Designing a minibinder against a winged helix-turn-helix regulator

How can a small helical protein hold a surface that mixes oily side chains with charged ones? Burying nonpolar groups is favourable, but taking a charge out of water costs energy that a partner must repay. The target here is a winged helix-turn-helix transcriptional regulator from an Acidimicrobiia bacterium. All structures and effects below are model predictions, untested by experiment.

Target sequence: MDHLDEALRGISDPIRRRILTLLRDKELAAGAIAEEFEVTRPAISHHLRVLRESGLVAERRNGQNRMYSANREGIEVLKEWFHSFFPIDDHVDRESGT

Starting binder, 93 residues: SLNISPELKDKIIMAMLDTIMELLDKYKKELKKAKNEKEKLKVLKKIEKDFRKLALKVIMEEYGDEISVEEARKLVDKVVNGGLIKFLKELLQ

Modelled complex:
């Protein structure tokens, strides 16, 4: 499972997990992301590169800026893996009375 | 019986996975020091105990306007009772 292994490596760092949370519903330039953390701009750029290489973040050019967003396909790999262990919605409330 | 939107469920699943990864980081040194399965299980039980509280805290802090504490507790309990220790063992192999 090379895609899963890459995705797990991508979330193995607390800063990268926080970046993914920040990007869940929005697209931001690296500078805006760096403003949310007490780390250097080169450190944020490194984390974004790892996340992109892990398939968890997409990069898009918008004029002079590179914009970053959560990559739905990579996030789905993680969600499907978690759900395969814990099928939370489908089976626990299957009582005969409903 | 949980009545939450698919979108909220996905966000909560990711929050719980993030919580698991943070706890694995927290106990990384203890896990490396464990010499046998009994010592490893002790550490995993610490992670399980922390997960029950921390996951609920994170979910309510981020999504408390969208989910009740009872609904969130049910989701967390499903993960803990559904074999969180077994999941952690698989992840660490």
């Amino acid at each position: 499972m090379d895609h899963l292994d890459e995705a797990l490596r991508g979330i193995s760092d607390p800063i990268r997990r926080r970046i993914l949370t920040l990007l869940r519903d929005k697209e931001l330039a690296a500078g805006a992301i760096a403003e949310e953390f007490e780390v250097t701009r080169p450190a944020i750029s490194h984390h974004l590169r790892v996340l992109r290489e892990s398939g968890l973040v997409a990069e898009r050019r918008n004029g002079q800026n590179r914009m970053y967003s959560a990559n739905r396909e990579g996030i789905e790999v993680l969600k499907e893996w978690f759900h395969s262990f814990f099928p939370i919605d489908d089976h626990v409330d299957r009582e005969s009375g409903t | 019986s949980l009545n939450i939107s698919p979108e909220l469920k996905d966000k909560i699943i990711m929050a719980m996975l993030d919580t698991i990864m943070e706890l694995l980081d927290k106990y990384k040194k203890e896990l490396k020091k464990a010499k046998n399965e009994k010592e490893k299980l002790k550490v995993l039980k610490k992670i399980e105990k922390d997960f029950r509280k921390l996951a609920l805290k994170v979910i309510m802090e981020e999504y408390g306007d969208e989910i009740s504490v009872e609904e969130a507790r049910k989701l967390v309990d499903k993960v803990v009772n559904g074999g969180l220790i077994k999941f952690l063992k698989e992840l660490l192999q």

Every mutation is in the binder, and each mutant is compared with the parent sequence, the best design up to that point.

1. What do histidine in place of Lys78 and arginine in place of Glu90 do to the interaction? They are predicted to tighten it. Position 78, in helix 3, moves from the target's Ile88 to its Phe86 and Pro87, hydrogen-bonding to the proline backbone. Position 90, in helix 4, trades the target's Phe85 for Leu8, Trp81 and a salt bridge with Asp5. Either change could be responsible, and both are carried forward.

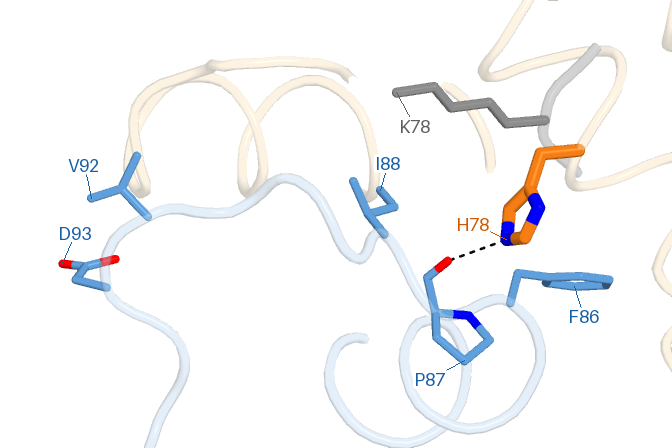
Histidine in place of Lys78 near the target's Phe86, Pro87 and Ile88, with the old side chain gray, the new one orange and target residues blue. Each close-up shows one of several predicted models, with close polar atoms joined by dashes; only those that persist from model to model count as bonds in the text.

2. How would you characterise glutamate in place of Leu84? Very unfavourable: predicted binding suffers badly. This helix 4 leucine only grazes the target's Phe86, yet the mutant has no reliable docked position. A charge may be costly beside that ring, or the leucine may support the binder's fold.

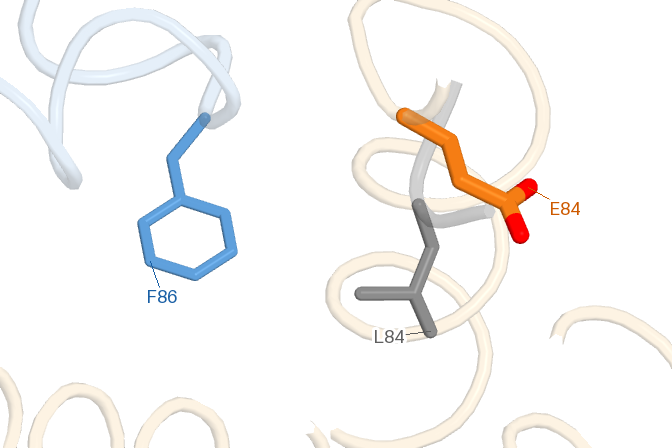
Glutamate in place of Leu84, beside the target's Phe86.

3. Can a mutant with tyrosine in place of His78, alanine in place of Val79 and tyrosine in place of Phe87 out-bind the parent sequence? No, it is predicted to fall far short, and its placement is uncertain. In the parent, Val79 rests on the target's Phe82 and Phe86, while Phe87 meets those rings plus Trp81 and Phe85. A cavity or a buried hydroxyl could spoil this cluster, but the three effects cannot be separated here.

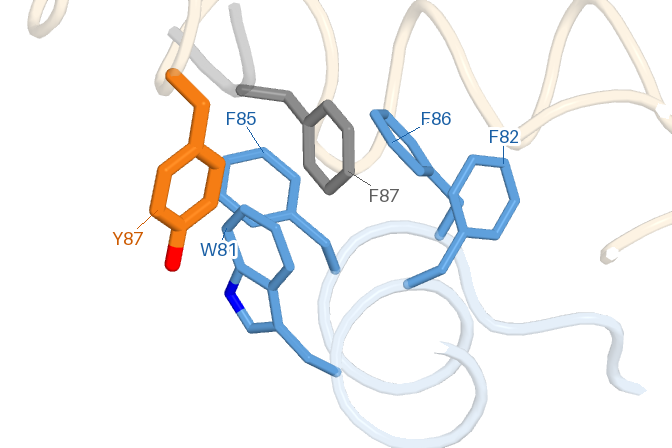
Tyrosine in place of Phe87, overlaid on the parent's pose, with the target's Trp81, Phe82, Phe85 and Phe86.

4. Are threonine in place of Leu17 and lysine in place of Ile20 a help, a hindrance or neither? A severe hindrance to modelled binding, leaving no dependable pose. In helix 1, Leu17 lies against the target's Leu78, Lys79 and Phe82, and Ile20 brushes Phe82. Together the mutations probably make this face too polar.

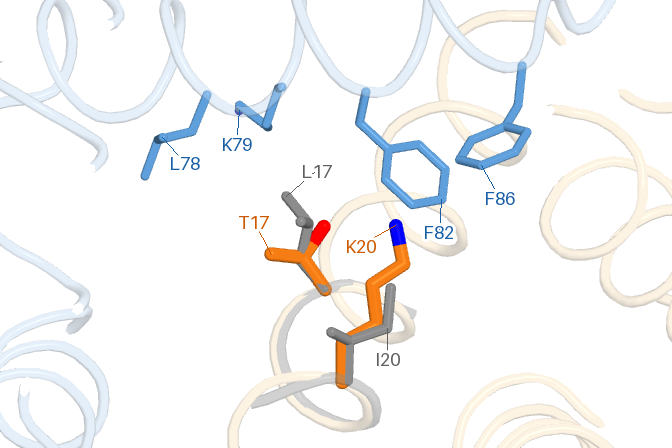
Threonine in place of Leu17 and lysine in place of Ile20, overlaid on the parent's pose, with the target's Leu78, Lys79 and Phe82.

5. Is phenylalanine in place of Ile20 likely to strengthen binding? No, it probably weakens it. Isoleucine makes only glancing contact with the target's Phe82, and the mutant cannot be placed confidently. The ring may be too bulky for this space.

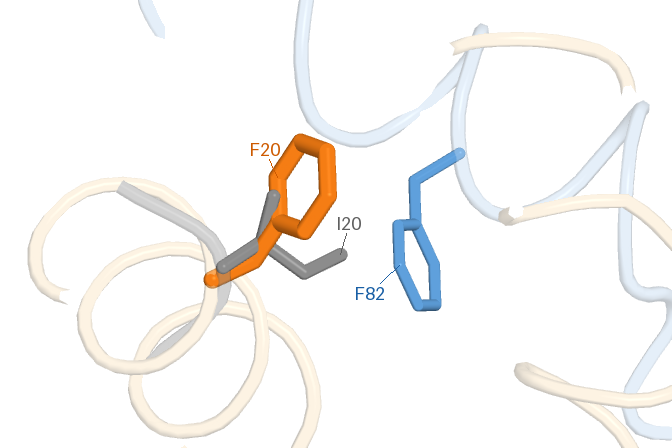
Phenylalanine in place of Ile20, overlaid on the parent's pose, with the target's Phe82.

6. True or false: valine in place of Met21, lysine in place of Leu24 and alanine in place of Gly83 together strengthen binding? False; predicted binding gets much weaker, with no settled pose. In the parent, Met21 covers the target's Ile11 and Arg17, Leu24 skims Arg17, and the loop residue Gly83 skims Phe85 and Phe86. Lost packing, charge repulsion and a crowded loop are all possible causes.

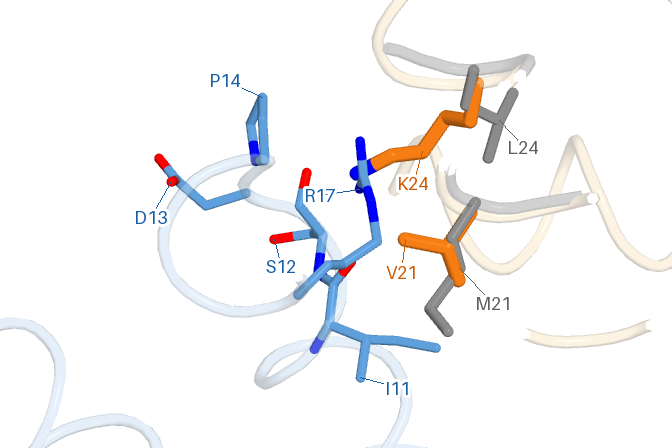
Valine in place of Met21 and lysine in place of Leu24, overlaid on the parent's pose, with the target's Ile11, Pro14 and Arg17.

7. What does methionine in place of Leu17 do to the interaction? Nothing notable; it is predicted to hold. Methionine loses the target's Leu78 and Lys79 but keeps Phe82, suggesting that nonpolar contact with this ring matters more than exact shape. The parent keeps leucine.

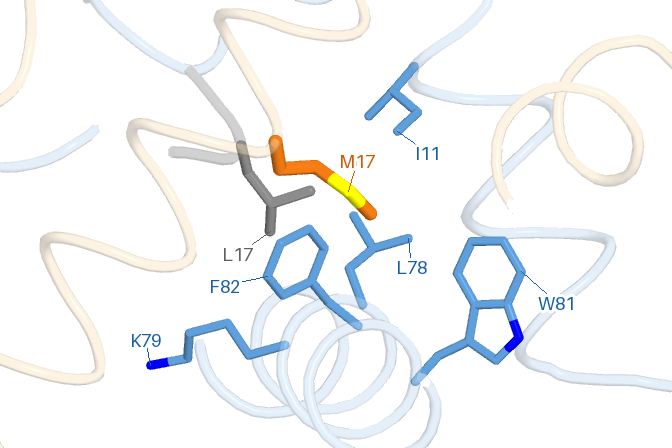
Methionine in place of Leu17, among the target's Leu78, Lys79 and Phe82.

8. What is the effect of threonine in place of Asp10, alanine in place of Met21 and serine in place of Gly82? Strongly unfavourable: computed binding drops and the pose becomes uncertain. The mutations remove Asp10's salt bridge to the target's Lys79, shorten the side chain covering its Ile11 and Arg17, and add bulk near its Phe85 and Phe86. Shortening Met21 is shared with mutant 6, but so is replacing a glycine, so the cause remains open.

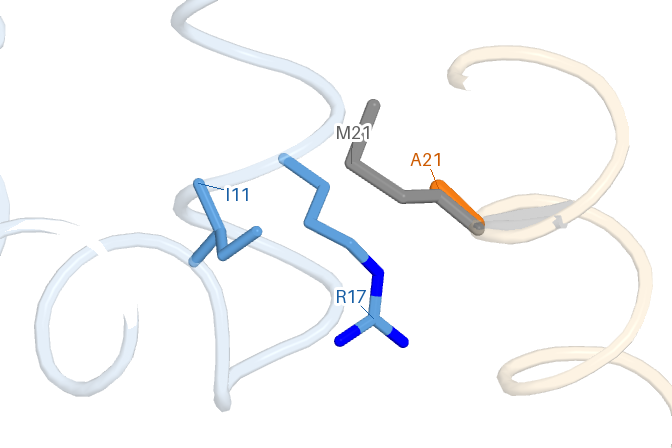
Alanine in place of Met21, overlaid on the parent's pose, with the target's Ile11 and Arg17.

9. Can the mutant with phenylalanine in place of Asp18 out-bind the parent sequence? Yes, by a wide predicted margin. This helix 1 aspartate forms a salt bridge with the target's Arg24, whereas the ring packs against its Ile11, Arg17 and Leu20. Covering that nonpolar surface seems worth more than the ion pair. The binder's Lys11 also gains a salt bridge with the target's Asp25. This mutant becomes the parent sequence.

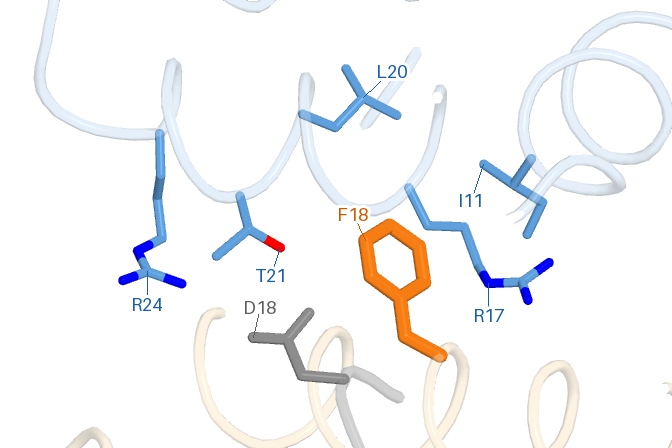
Phenylalanine in place of Asp18, with the target's Ile11, Arg17, Leu20 and Arg24.

10. What is your verdict on aspartate in place of Glu62? Neither help nor hindrance, by prediction. The shorter helix 2 side chain loses its salt bridge to the target's Arg24, so that pairing appears to contribute little. The parent keeps glutamate.

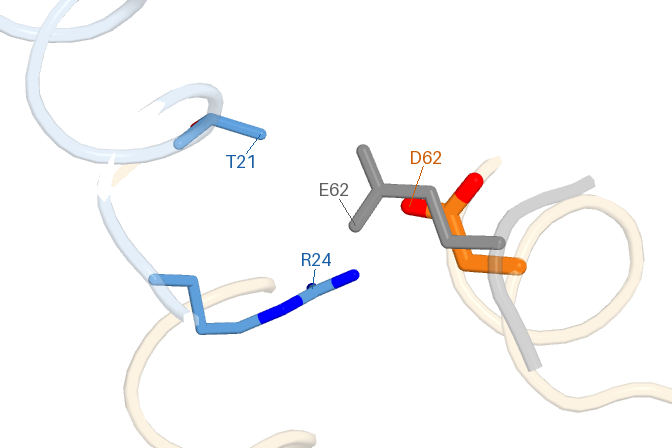
Aspartate in place of Glu62, near the target's Thr21 and Arg24.

11. Are phenylalanine in place of Leu2, lysine in place of Pro6 and glycine in place of Asp10 likely to strengthen binding? Yes, likely. Positions 2 and 6, near the binder's amino terminus, make no lasting target contact before or after. Glycine gives up the salt bridge with the target's Lys79 but also removes a like charge near its Glu76, and the binder's Ile13 gains contact with the target's His83. These contacts do not clearly explain the gain. All three mutations are carried forward.

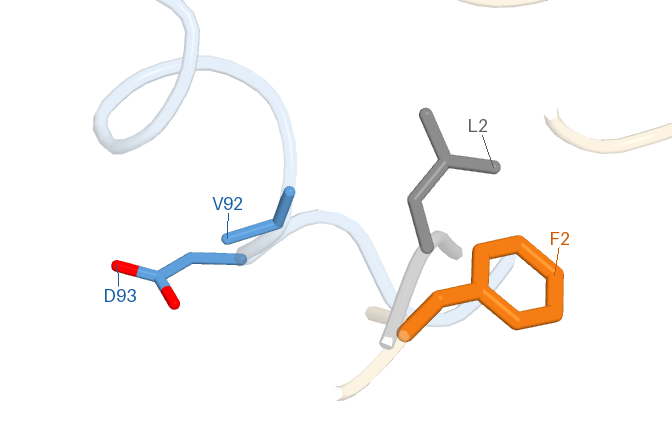
Phenylalanine in place of Leu2, with the target's Val92 and Asp93.

12. True or false: phenylalanine in place of His78 strengthens binding? False; predicted binding is essentially unchanged. The new ring keeps the target's Phe86 and Pro87 and adds Ile88, but loses the backbone hydrogen bond. That bond seems replaceable by packing. Histidine stays.

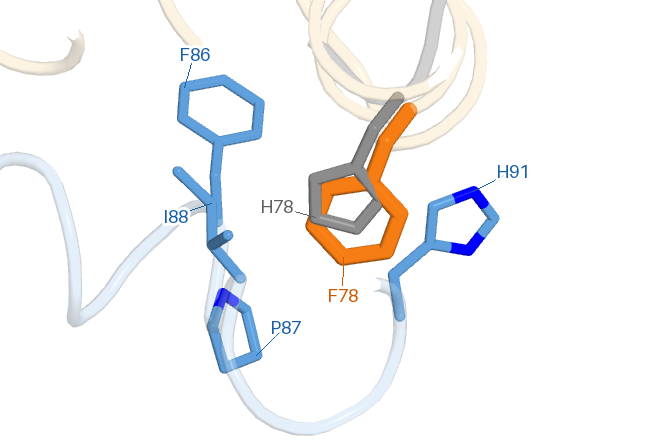
Phenylalanine in place of His78, with the target's Phe86, Pro87 and Ile88.

13. What does methionine in place of Arg90 do to the interaction? Little; the modelled interaction holds. By now arginine simply leans on the target's Phe85, and methionine does the same while reaching Trp81. A long side chain appears to serve with or without a charge. Arginine stays.

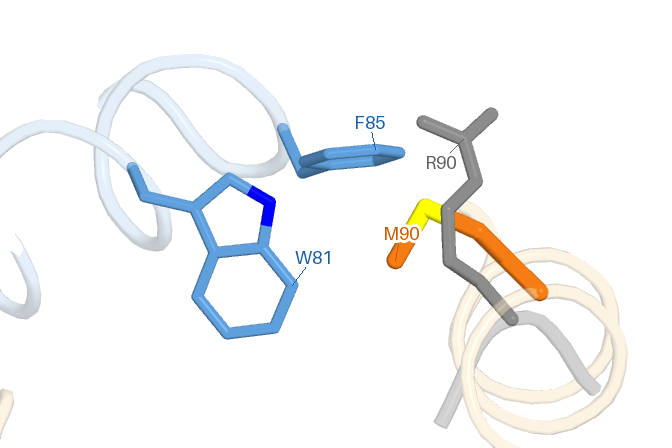
Methionine in place of Arg90, with the target's Trp81 and Phe85.

14. How would you characterise alanine in place of Val79? Highly unfavourable: predicted binding falls sharply. Valine touches the target's Phe82 and Phe86, but alanine reaches only Phe86, probably leaving a gap in the core of the interface. This mutation alone could account for the result with mutant 3.

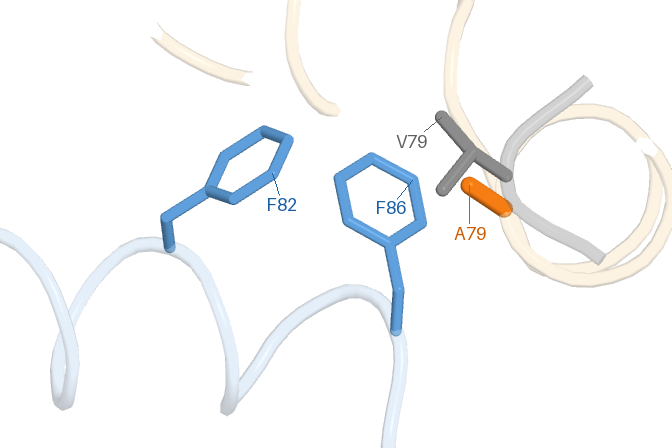
Alanine in place of Val79, with the target's Phe82 and Phe86.

15. Can the mutant with aspartate in place of Gly10 out-bind the parent sequence? No, the prediction is a tie. The salt bridge to the target's Lys79 returns, perhaps offset by repulsion from its Glu76. The gain in mutant 11 therefore probably comes from position 2, position 6 or both. Glycine stays.

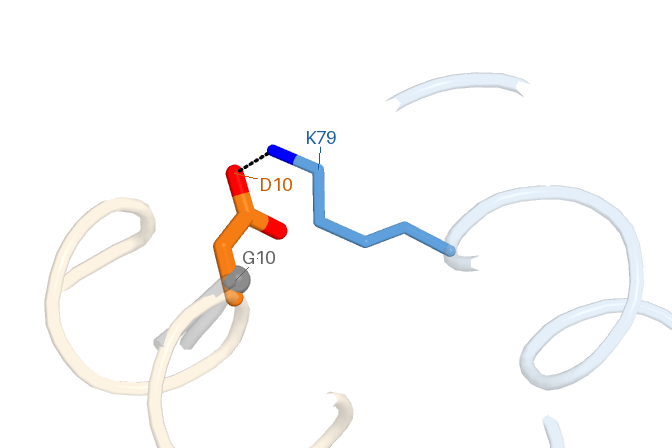
Aspartate in place of Gly10, beside the target's Lys79.

16. Do alanine in place of Lys11, valine in place of Ile20 and valine in place of Leu91 help, hinder or do neither? They hinder predicted binding. Position 11 swaps a faint contact with the target's Asp25 for one with its Arg24, position 20 loses touch with its Phe82, and position 91 still meets its Trp81. Trimming three side chains may loosen the packing, though none can be singled out.

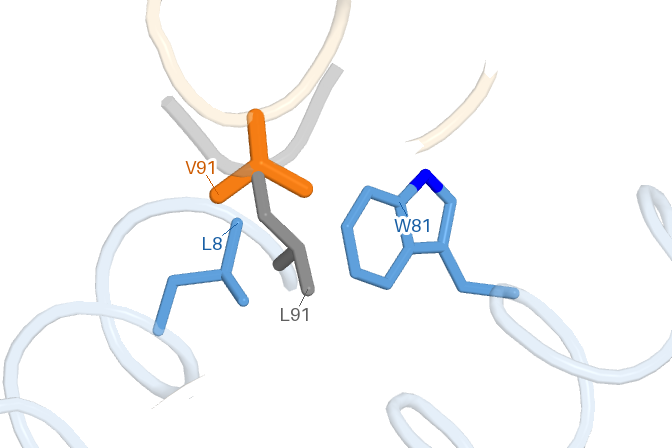
Valine in place of Leu91, with the target's Leu8 and Trp81.

The best design overall is mutant 11, predicted to bind far better than the start and modelled with a confident interface. It carries Phe2, Lys6, Gly10, Phe18, His78 and Arg90.

Final sequence: SFNISKELKGKIIMAMLFTIMELLDKYKKELKKAKNEKEKLKVLKKIEKDFRKLALKVIMEEYGDEISVEEARKLVDHVVNGGLIKFLKRLLQ

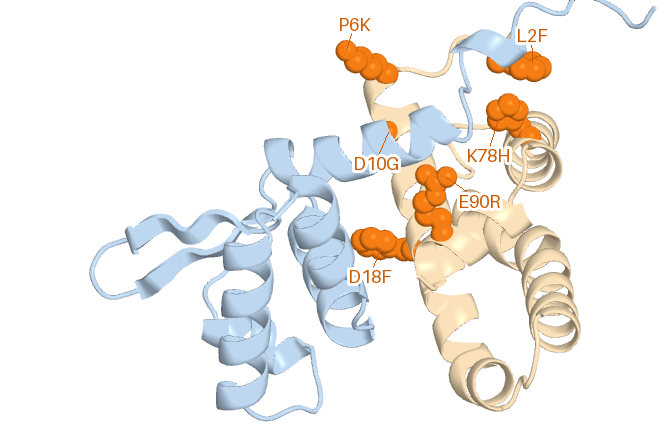
The final complex, with the target pale blue, the binder pale orange and side chains that differ from the start as orange spheres.

What does this target want? The predictions favour nonpolar cover on two patches. Its Trp81, Phe82, Phe85 and Phe86 cluster is met by the binder's Ile13, Met16, Leu17, Val79, Phe87 and Leu91. Valine does far better than alanine at binder position 79, while 17 accepts leucine or methionine. The second patch, the target's Ile11, Arg17 and Leu20, favours phenylalanine over aspartate at binder position 18, with Met21 alongside. At the rim, binder position 78 accepts histidine or phenylalanine, and 90 arginine or methionine, while the salt bridges from 10 and 62 appear dispensable.

The predictions argue against glutamate at binder position 84 and phenylalanine at 20. Less certainly, since these mutations come only in groups, they discourage polar residues at 17 and 20, shortening Met21, and replacing Gly82 or Gly83.